The target, a LytTR family transcriptional regulator from Chitinophagaceae (possibly just one domain of it): MFTANQHFFAMSDIKKTYLFIKSDYKLIKINLSEVLYLSGLKDYTQIYLKGKASPLTTLQNLKEFETKLPKDDFVRVHRSYIVAMEQVDYISRNEITIGTNHIPIGNSFRAGLDEVIQKNS

The starting design, an 89-residue minibinder: DNFSDEEIVEAIIAAAIGNKAALGLNEEKPRITLIYIDENGKEKTITIPLSKEMIKYALKRLEEMKKNGSKYYKPISKEEEEIIRELAQ

Co-folded model of the target and the binder:
């Protein structure tokens, strides 16, 4: 049945590949490889997924996601946006392109973005 | 689609932090309701009964995170931690 002691010591050091997000009285599992970007609207976050026209919406703010998502894989580029770096097609001076979506880069977020790009260059 | 034991434990932790209602604390047996997105993009719902063994392991996991400062988890509040301990009774 459940053999807890031997399996779970390794989990604390493993990079997450999924998250559970809050939805009413339920939790939705999302695979992080399917996430394009996240958009903040007041107290809500919209999560845009590959192949889905409509985002998932959750009553959690963008700052909560910034702390939960793997660092350097998901970068906050604007007060209202977190992008999945593996999904980025093109970065211009003022915006990031993911598919047909154009996401602005906030001035105060540029240094953090540049740091991640430099690490991966 | 089935969830692994590791995924269930992570869901318990997530519920304790931000969605206590998902745990059914007032019911005879605790349970958790999870949604996954299947291969066709459809949302599917499953309700999984929680054993005391799973809950105790989630508590051990939380204490490990607290002591070791895991870079992938933030510390939870004392109130959140106490909720999970109540589930293990």
């Amino acid at each position: 049945m459940f053999t807890a002691n031997q399996h779970f010591f390794a989990m604390s050091d493993i990079k997450k590949t999924y998250l559970f997000i809050k939805s009413d009285y339920k939790l939705i599992k999302i695979n992080l490889s399917e996430v394009l970007y996240l958009s903040g609207l007041k107290d809500y976050t919209q999560i845009y997924l590959k192949g889905k026209a409509s985002p998932l919406t959750t009553l959690q703010n963008l700052k909560e996601f910034e702390t939960k998502l793997p660092k350097d894989d998901f970068v906050r580029v604007h007060r209202s946006y977190i992008v999945a770096m593996e999904q980025v097609d093109y970065i211009s001076r003022n915006e990031i392109t993911i598919g047909t979506n154009h996401i602005p880069i906030g001035n105060s977020f540029r240094a953090g973005l540049d740091e991640v790009i430099q690490k991966n260059s | 689609d089935n969830f692994s034991d590791e995924e269930i434990v992570e869901a318990i932790i997530a519920a304790a932090i931000g969605n206590k209602a998902a745990l059914g604390l007032n019911e005879e047996k605790p349970r958790i309701t999870l949604i996954y997105i299947d291969e066709n993009g459809k949302e599917k719902t499953i309700t999984i009964p929680l054993s005391k063994e799973m809950i105790k392991y989630a508590l051990k996991r939380l204490e490990e995170m607290k002591k070791n400062g895991s870079k992938y988890y933030k510390p939870i509040s004392k109130e959140e931690e106490e909720i999970i301990r109540e589930l293990a009774q």

The site centers on target strands bearing the greasy side chains Y18, F20, L27 and I28 among several lysines, with F2 and F8 on nearby loops. The binder meets it mainly with two helices and a strand. Every structure and outcome here comes from computer prediction, not measurement. Mutations are always in the binder, and each variant is built on and compared with the running best, initially the starting design.

A11S+E53D is predicted to bind much more weakly. Beforehand, A11 in the binder's first helix rests on target F20, and E53 in the second touches target F2. The variant cannot be placed reliably on the target. A serine hydroxyl may suit the aromatic ring poorly, though either mutation could be responsible.

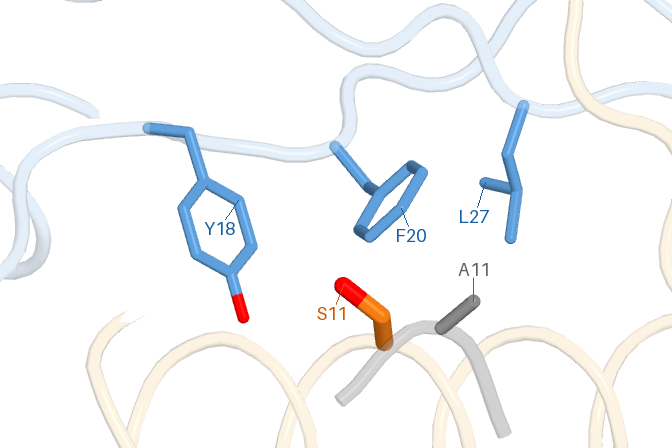
A11S laid onto the earlier pose near target Y18, F20 and L27, with the old side chain gray, the new one orange and target residues blue. Dashes in these pictures mark polar contacts in a single prediction; some don't hold up in repeat predictions, and the text doesn't count them.

N19D+G41Y is predicted to bind more weakly, and its pose is uncertain. The binder's loop residue N19 hydrogen-bonds to the backbone of target D24 and K26, while the backbone of G41 bonds to target K52. Aspartate lacks asparagine's hydrogen-bond donor, and tyrosine may crowd the space glycine leaves.

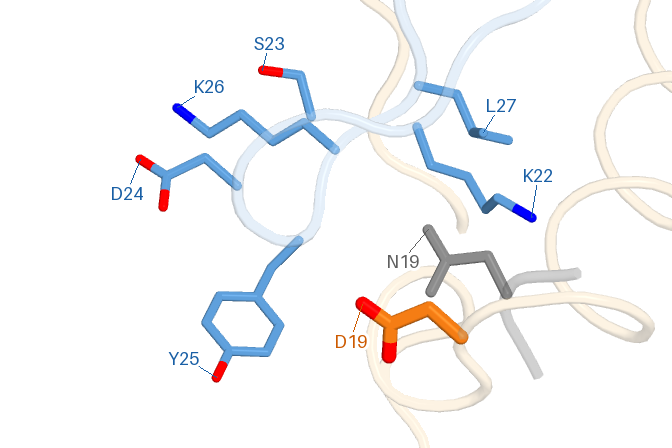
N19D beside target residues K22 through L27.

With E7Q, predicted binding is weaker. In the binder's first helix, E7 lies against target Y18 and F20 and forms a salt bridge with K29. Glutamine keeps the shape but drops the charge, which this design may need, since no dependable pose remains.

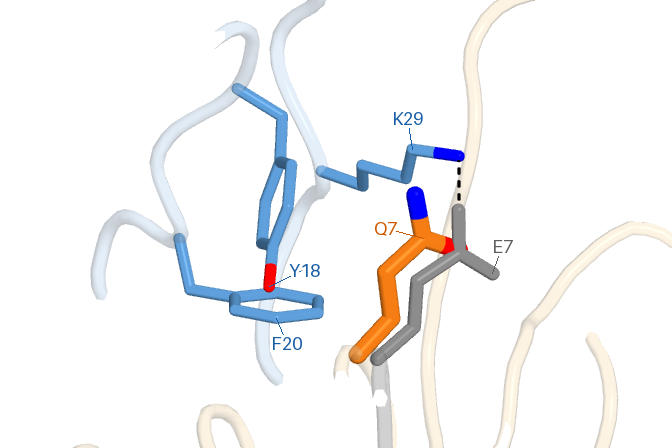
E7Q with target Y18, F20 and K29.

I35L is also expected to bind more weakly, with no clear placement. I35 pairs the binder's first strand with the target's through backbone hydrogen bonds to L27 and K29, while its side chain touches K26 and I28. Isoleucine branches close to the backbone and favors strands more than leucine does, so the swap may unsettle that pairing.

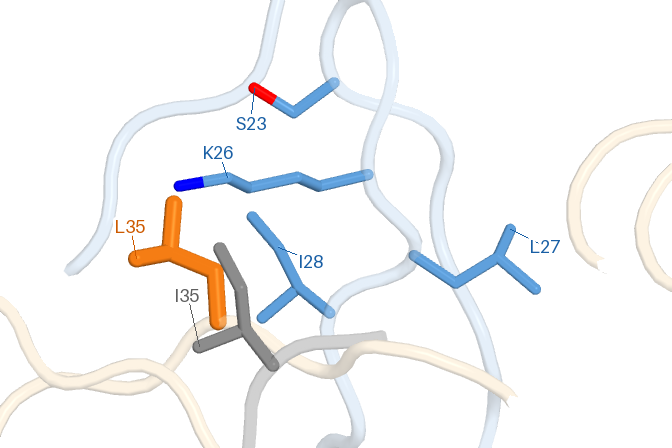
I35L with target S23, K26, L27 and I28.

A14L+R61E is predicted to bind more tightly and becomes the running best. In the first helix, A14 only grazes target F20 and L27, whereas leucine packs against both, plausibly filling a hydrophobic gap. In the second helix, R61 touches target M11, while E61 lies against F8 and F9. Elsewhere, binder E10 gains a hydrogen bond to target Y18, and binder I13 and I37 reach target F9 and I28 respectively, although binder T33 loses its backbone bond to L27. The two mutations' contributions cannot be separated.

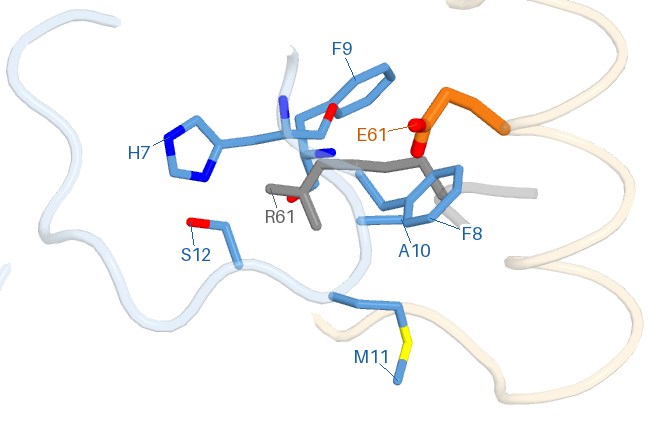
R61E beside target residues H7 through S12.

Predicted binding is far weaker for N19M+E61I, which has no trustworthy pose. Binder N19 now only brushes target Y25, K26 and L27, and E61 sits on F8 and F9. Isoleucine might seem a natural partner for those rings, but making both positions hydrophobic does not pay, and the contacts do not say why.

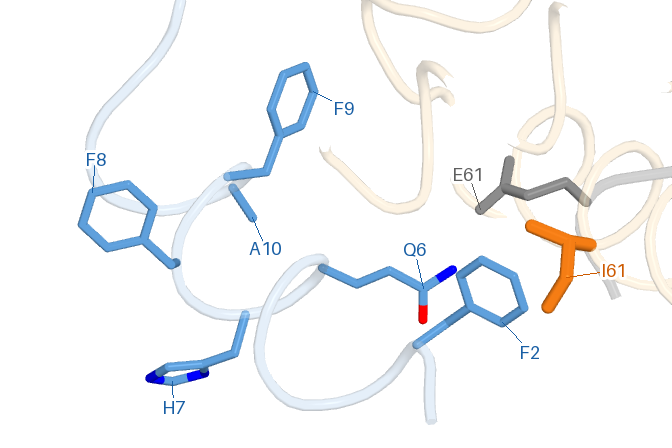
E61I with target F2 and Q6 through A10.

E10P is predicted to bind much more weakly. Binder E10 packs against target F9, Y18 and F20, forms a salt bridge with K16 and hydrogen-bonds to Y18. Proline can make neither polar interaction and tends to disrupt helices, which probably explains why the model cannot settle on a complex.

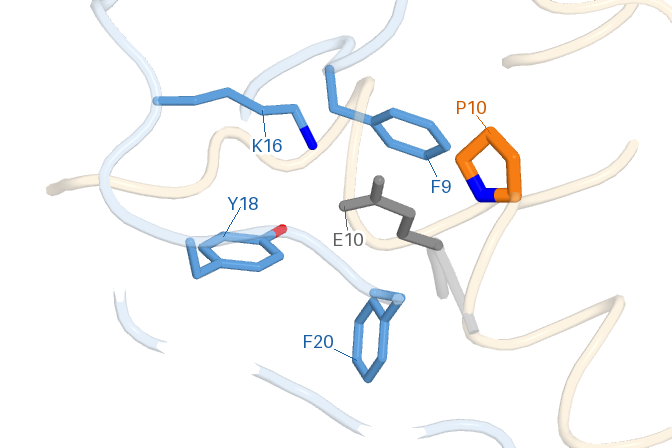
E10P laid onto the earlier pose near target F9, K16, Y18 and F20.

N2D leaves predicted binding about the same and is not kept. Both side chains, on the binder's opening loop, scarcely reach target K29, so the added negative charge seems to have little to work with.

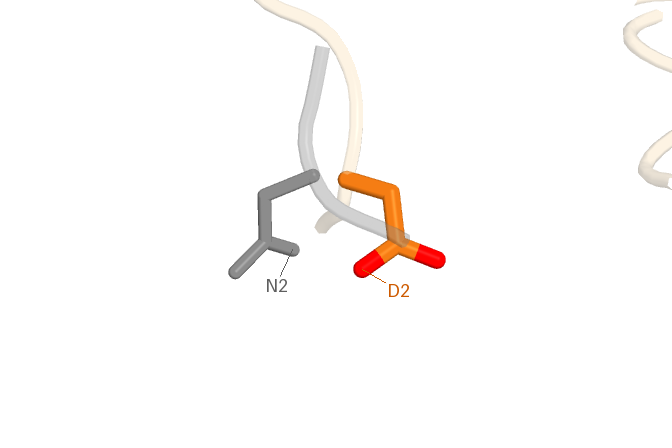
N2D, with no target residue close enough to draw.

For E43K, the prediction is weaker binding. E43, on the binder's second strand, forms salt bridges with target K26 and K52. Lysine loses both and merely skims I28 and L56, and binder I13 slips off target F9. The likely cost is losing the acid between two positive charges, perhaps compounded by adding a third.

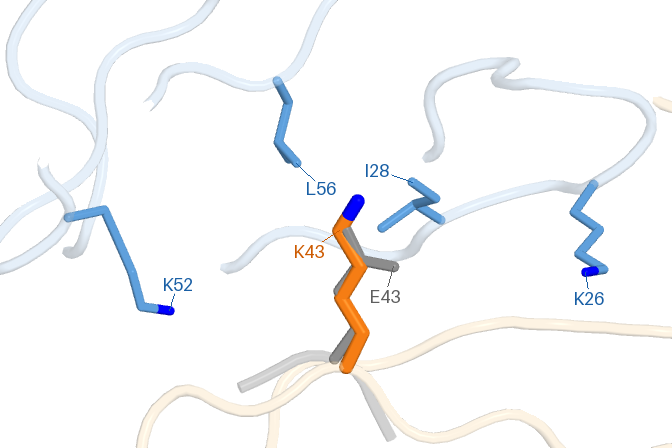
E43K among target K26, I28, K52 and L56.

A11N+N68Q is expected to bind far more weakly and cannot be positioned with confidence. Binder N68 hardly touches target M11, while A11 sits directly on F20. That makes the larger, polar residue at position 11 the likelier cause, though it is not tested alone.

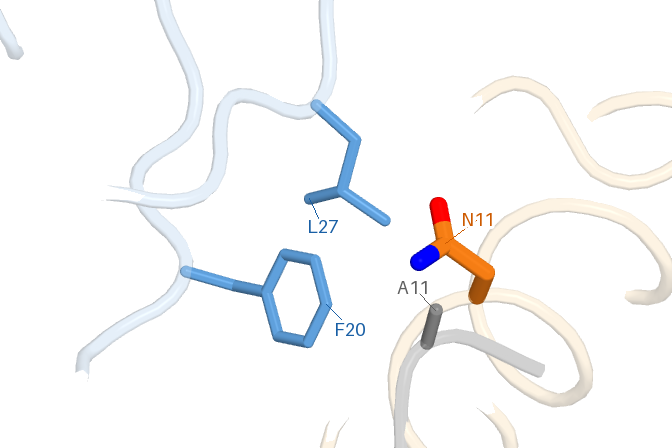
A11N laid onto the earlier pose near target F20 and L27.

E7Q+E53D is predicted to bind more tightly, and both mutations join the running best. Binder Q7 still lies on target Y18 and F20, with a hydrogen bond to K29 replacing the salt bridge. The shorter D53 all but withdraws from target F2. Binder Y72 gains contact with target F9, while binder L34 loses F20. E7Q alone fared worse in the starting design, so its effect may depend on A14L+R61E, or E53D may supply the gain. The contacts do not decide between these.

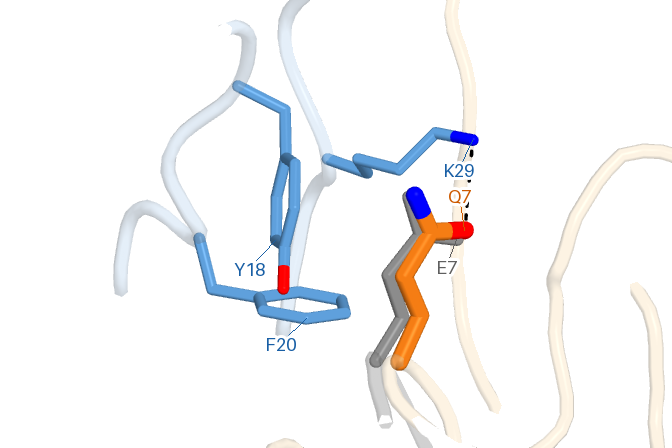
E7Q with target Y18, F20 and K29.

E6K+N40K makes predicted binding much weaker. E6, in the binder's first helix, touches target F8, but K6 finds no lasting partner. Position 40 barely reaches target G51 either way. Binder E43 also loses its salt bridge to K26, M54 leaves target F2, and Y57 loses a hydrogen bond to the backbone of target Q6. Extra positive charge may be unwelcome against this lysine-rich surface.

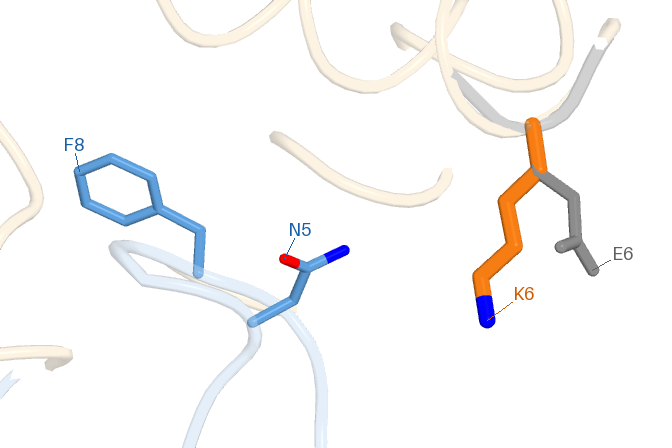
E6K near target N5 and F8.

A11M+L34E is predicted to bind far more weakly, with no credible pose. Methionine adds bulk where binder A11 meets target F20, and glutamate puts a charge where L34, on the binder's first strand, packs against target L27. Either could spoil this hydrophobic patch.

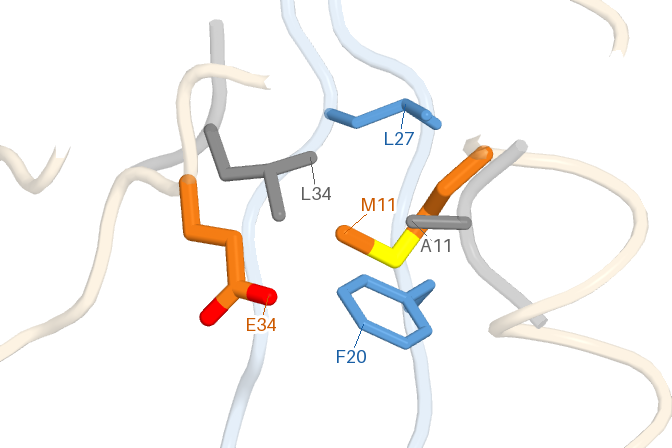
L34E and A11M laid onto the earlier pose near target F20 and L27.

I84L is predicted to bind more tightly and is carried forward. Position 84 lies in the binder's third helix, and neither residue holds a contact with the target. Binder Y57 even loses its hydrogen bond to the backbone of target Q6, so the contacts do not explain the gain. Leucine's preference for helices might help the binder's own fold.

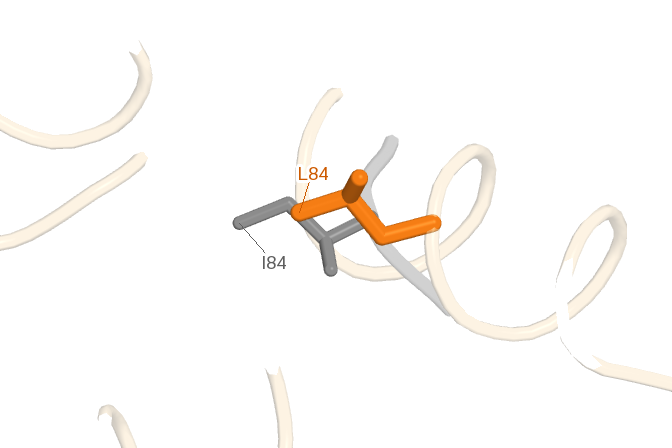
I84L, with no target residue close enough to draw.

Much weaker binding is predicted for A11F+G41E, whose placement is unreliable. Binder G41 lies at the fringe, just brushing target G51 and K52. Phenylalanine at position 11 could in principle stack with target F20, but alanine already touches that ring, and there may be no room for more.

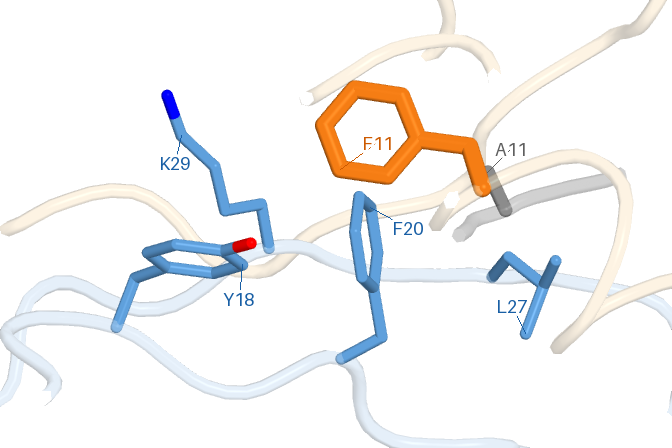
A11F laid onto the earlier pose near target Y18, F20, L27 and K29.

I13V+N19Y is likewise predicted to bind much more weakly, without a settled pose. Binder I13 packs against target F8, and N19 touches Y25 and hydrogen-bonds to the backbone of K26. Valine shortens the first contact, while tyrosine removes the compact amide that makes the hydrogen bond. Both losses could matter.

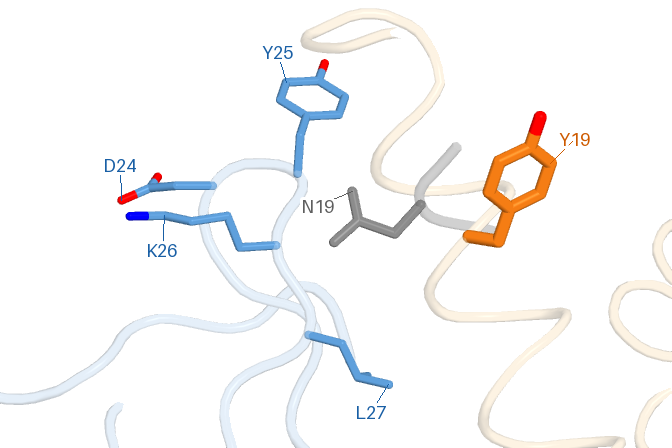
N19Y beside target D24, Y25, K26 and L27.

With F3L+A11K, predicted binding is far weaker and the pose is again in doubt. F3, on the binder's opening loop, covers target F20 and K29, and leucine offers less surface for that job. Lysine at position 11 brings a long, charged chain to F20, in keeping with the idea that this spot suits something small and nonpolar.

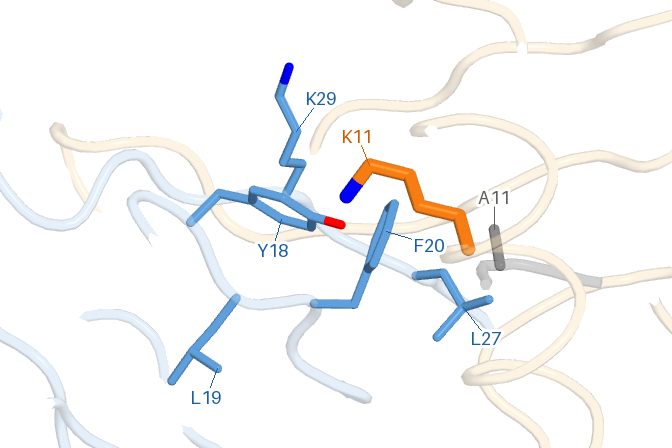
A11K laid onto the earlier pose near target Y18, L19, F20, L27 and K29.

E6L+E43Q is predicted to bind more weakly. Binder E6 touches only target Q6 in the running best, while leucine reaches F2 and F8 as well. Glutamine at position 43, however, gives up both salt bridges to target K26 and K52. As with E43K, losing the acid probably matters, here outweighing any benefit from the added packing.

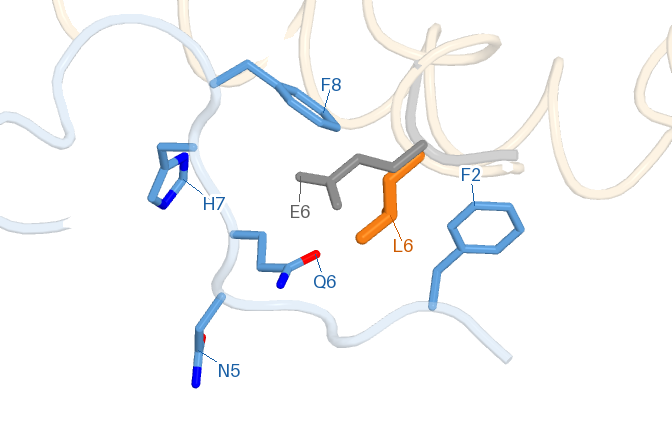
E6L with target F2 and N5 through F8.

The best design overall carries E7Q+A14L+E53D+R61E+I84L. It has a confidently modelled interface and is predicted to bind much more tightly than the start.

Its sequence is: DNFSDEQIVEAIILAAIGNKAALGLNEEKPRITLIYIDENGKEKTITIPLSKDMIKYALKELEEMKKNGSKYYKPISKEEEEILRELAQ

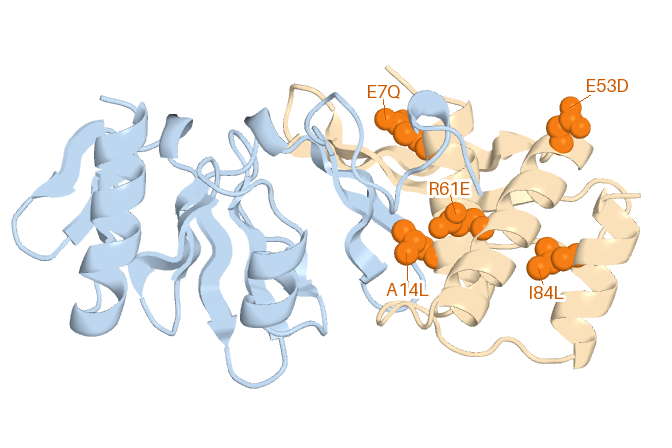
The final complex, with the target pale blue, the binder pale orange and the side chains that differ from the start as orange spheres.

The predictions favor a close hydrophobic fit around target F20 and L27, made by binder F3, A11, L14 and L34. Position 14 accommodates leucine, while position 11 seems to need alanine: every replacement fares much worse, though always alongside a second mutation. They also favor isoleucine at binder position 35, where the two proteins' strands pair, with I37 packing nearby on target I28, L49 and K52.

Around that core, the preferred polar residues are binder E10 facing target K16 and Y18, E43 between target K26 and K52, and probably N19 against the target's backbone. Glutamine at position 7 can serve target K29 in the final setting. On the other flank, binder I13 and E61 meet target F8, M65 and Y72 meet F9, and Y57 meets F2. The predictions argue against proline at position 10, loss of the acid at 43, bulk or polarity at 11, and added lysines facing an already lysine-rich site.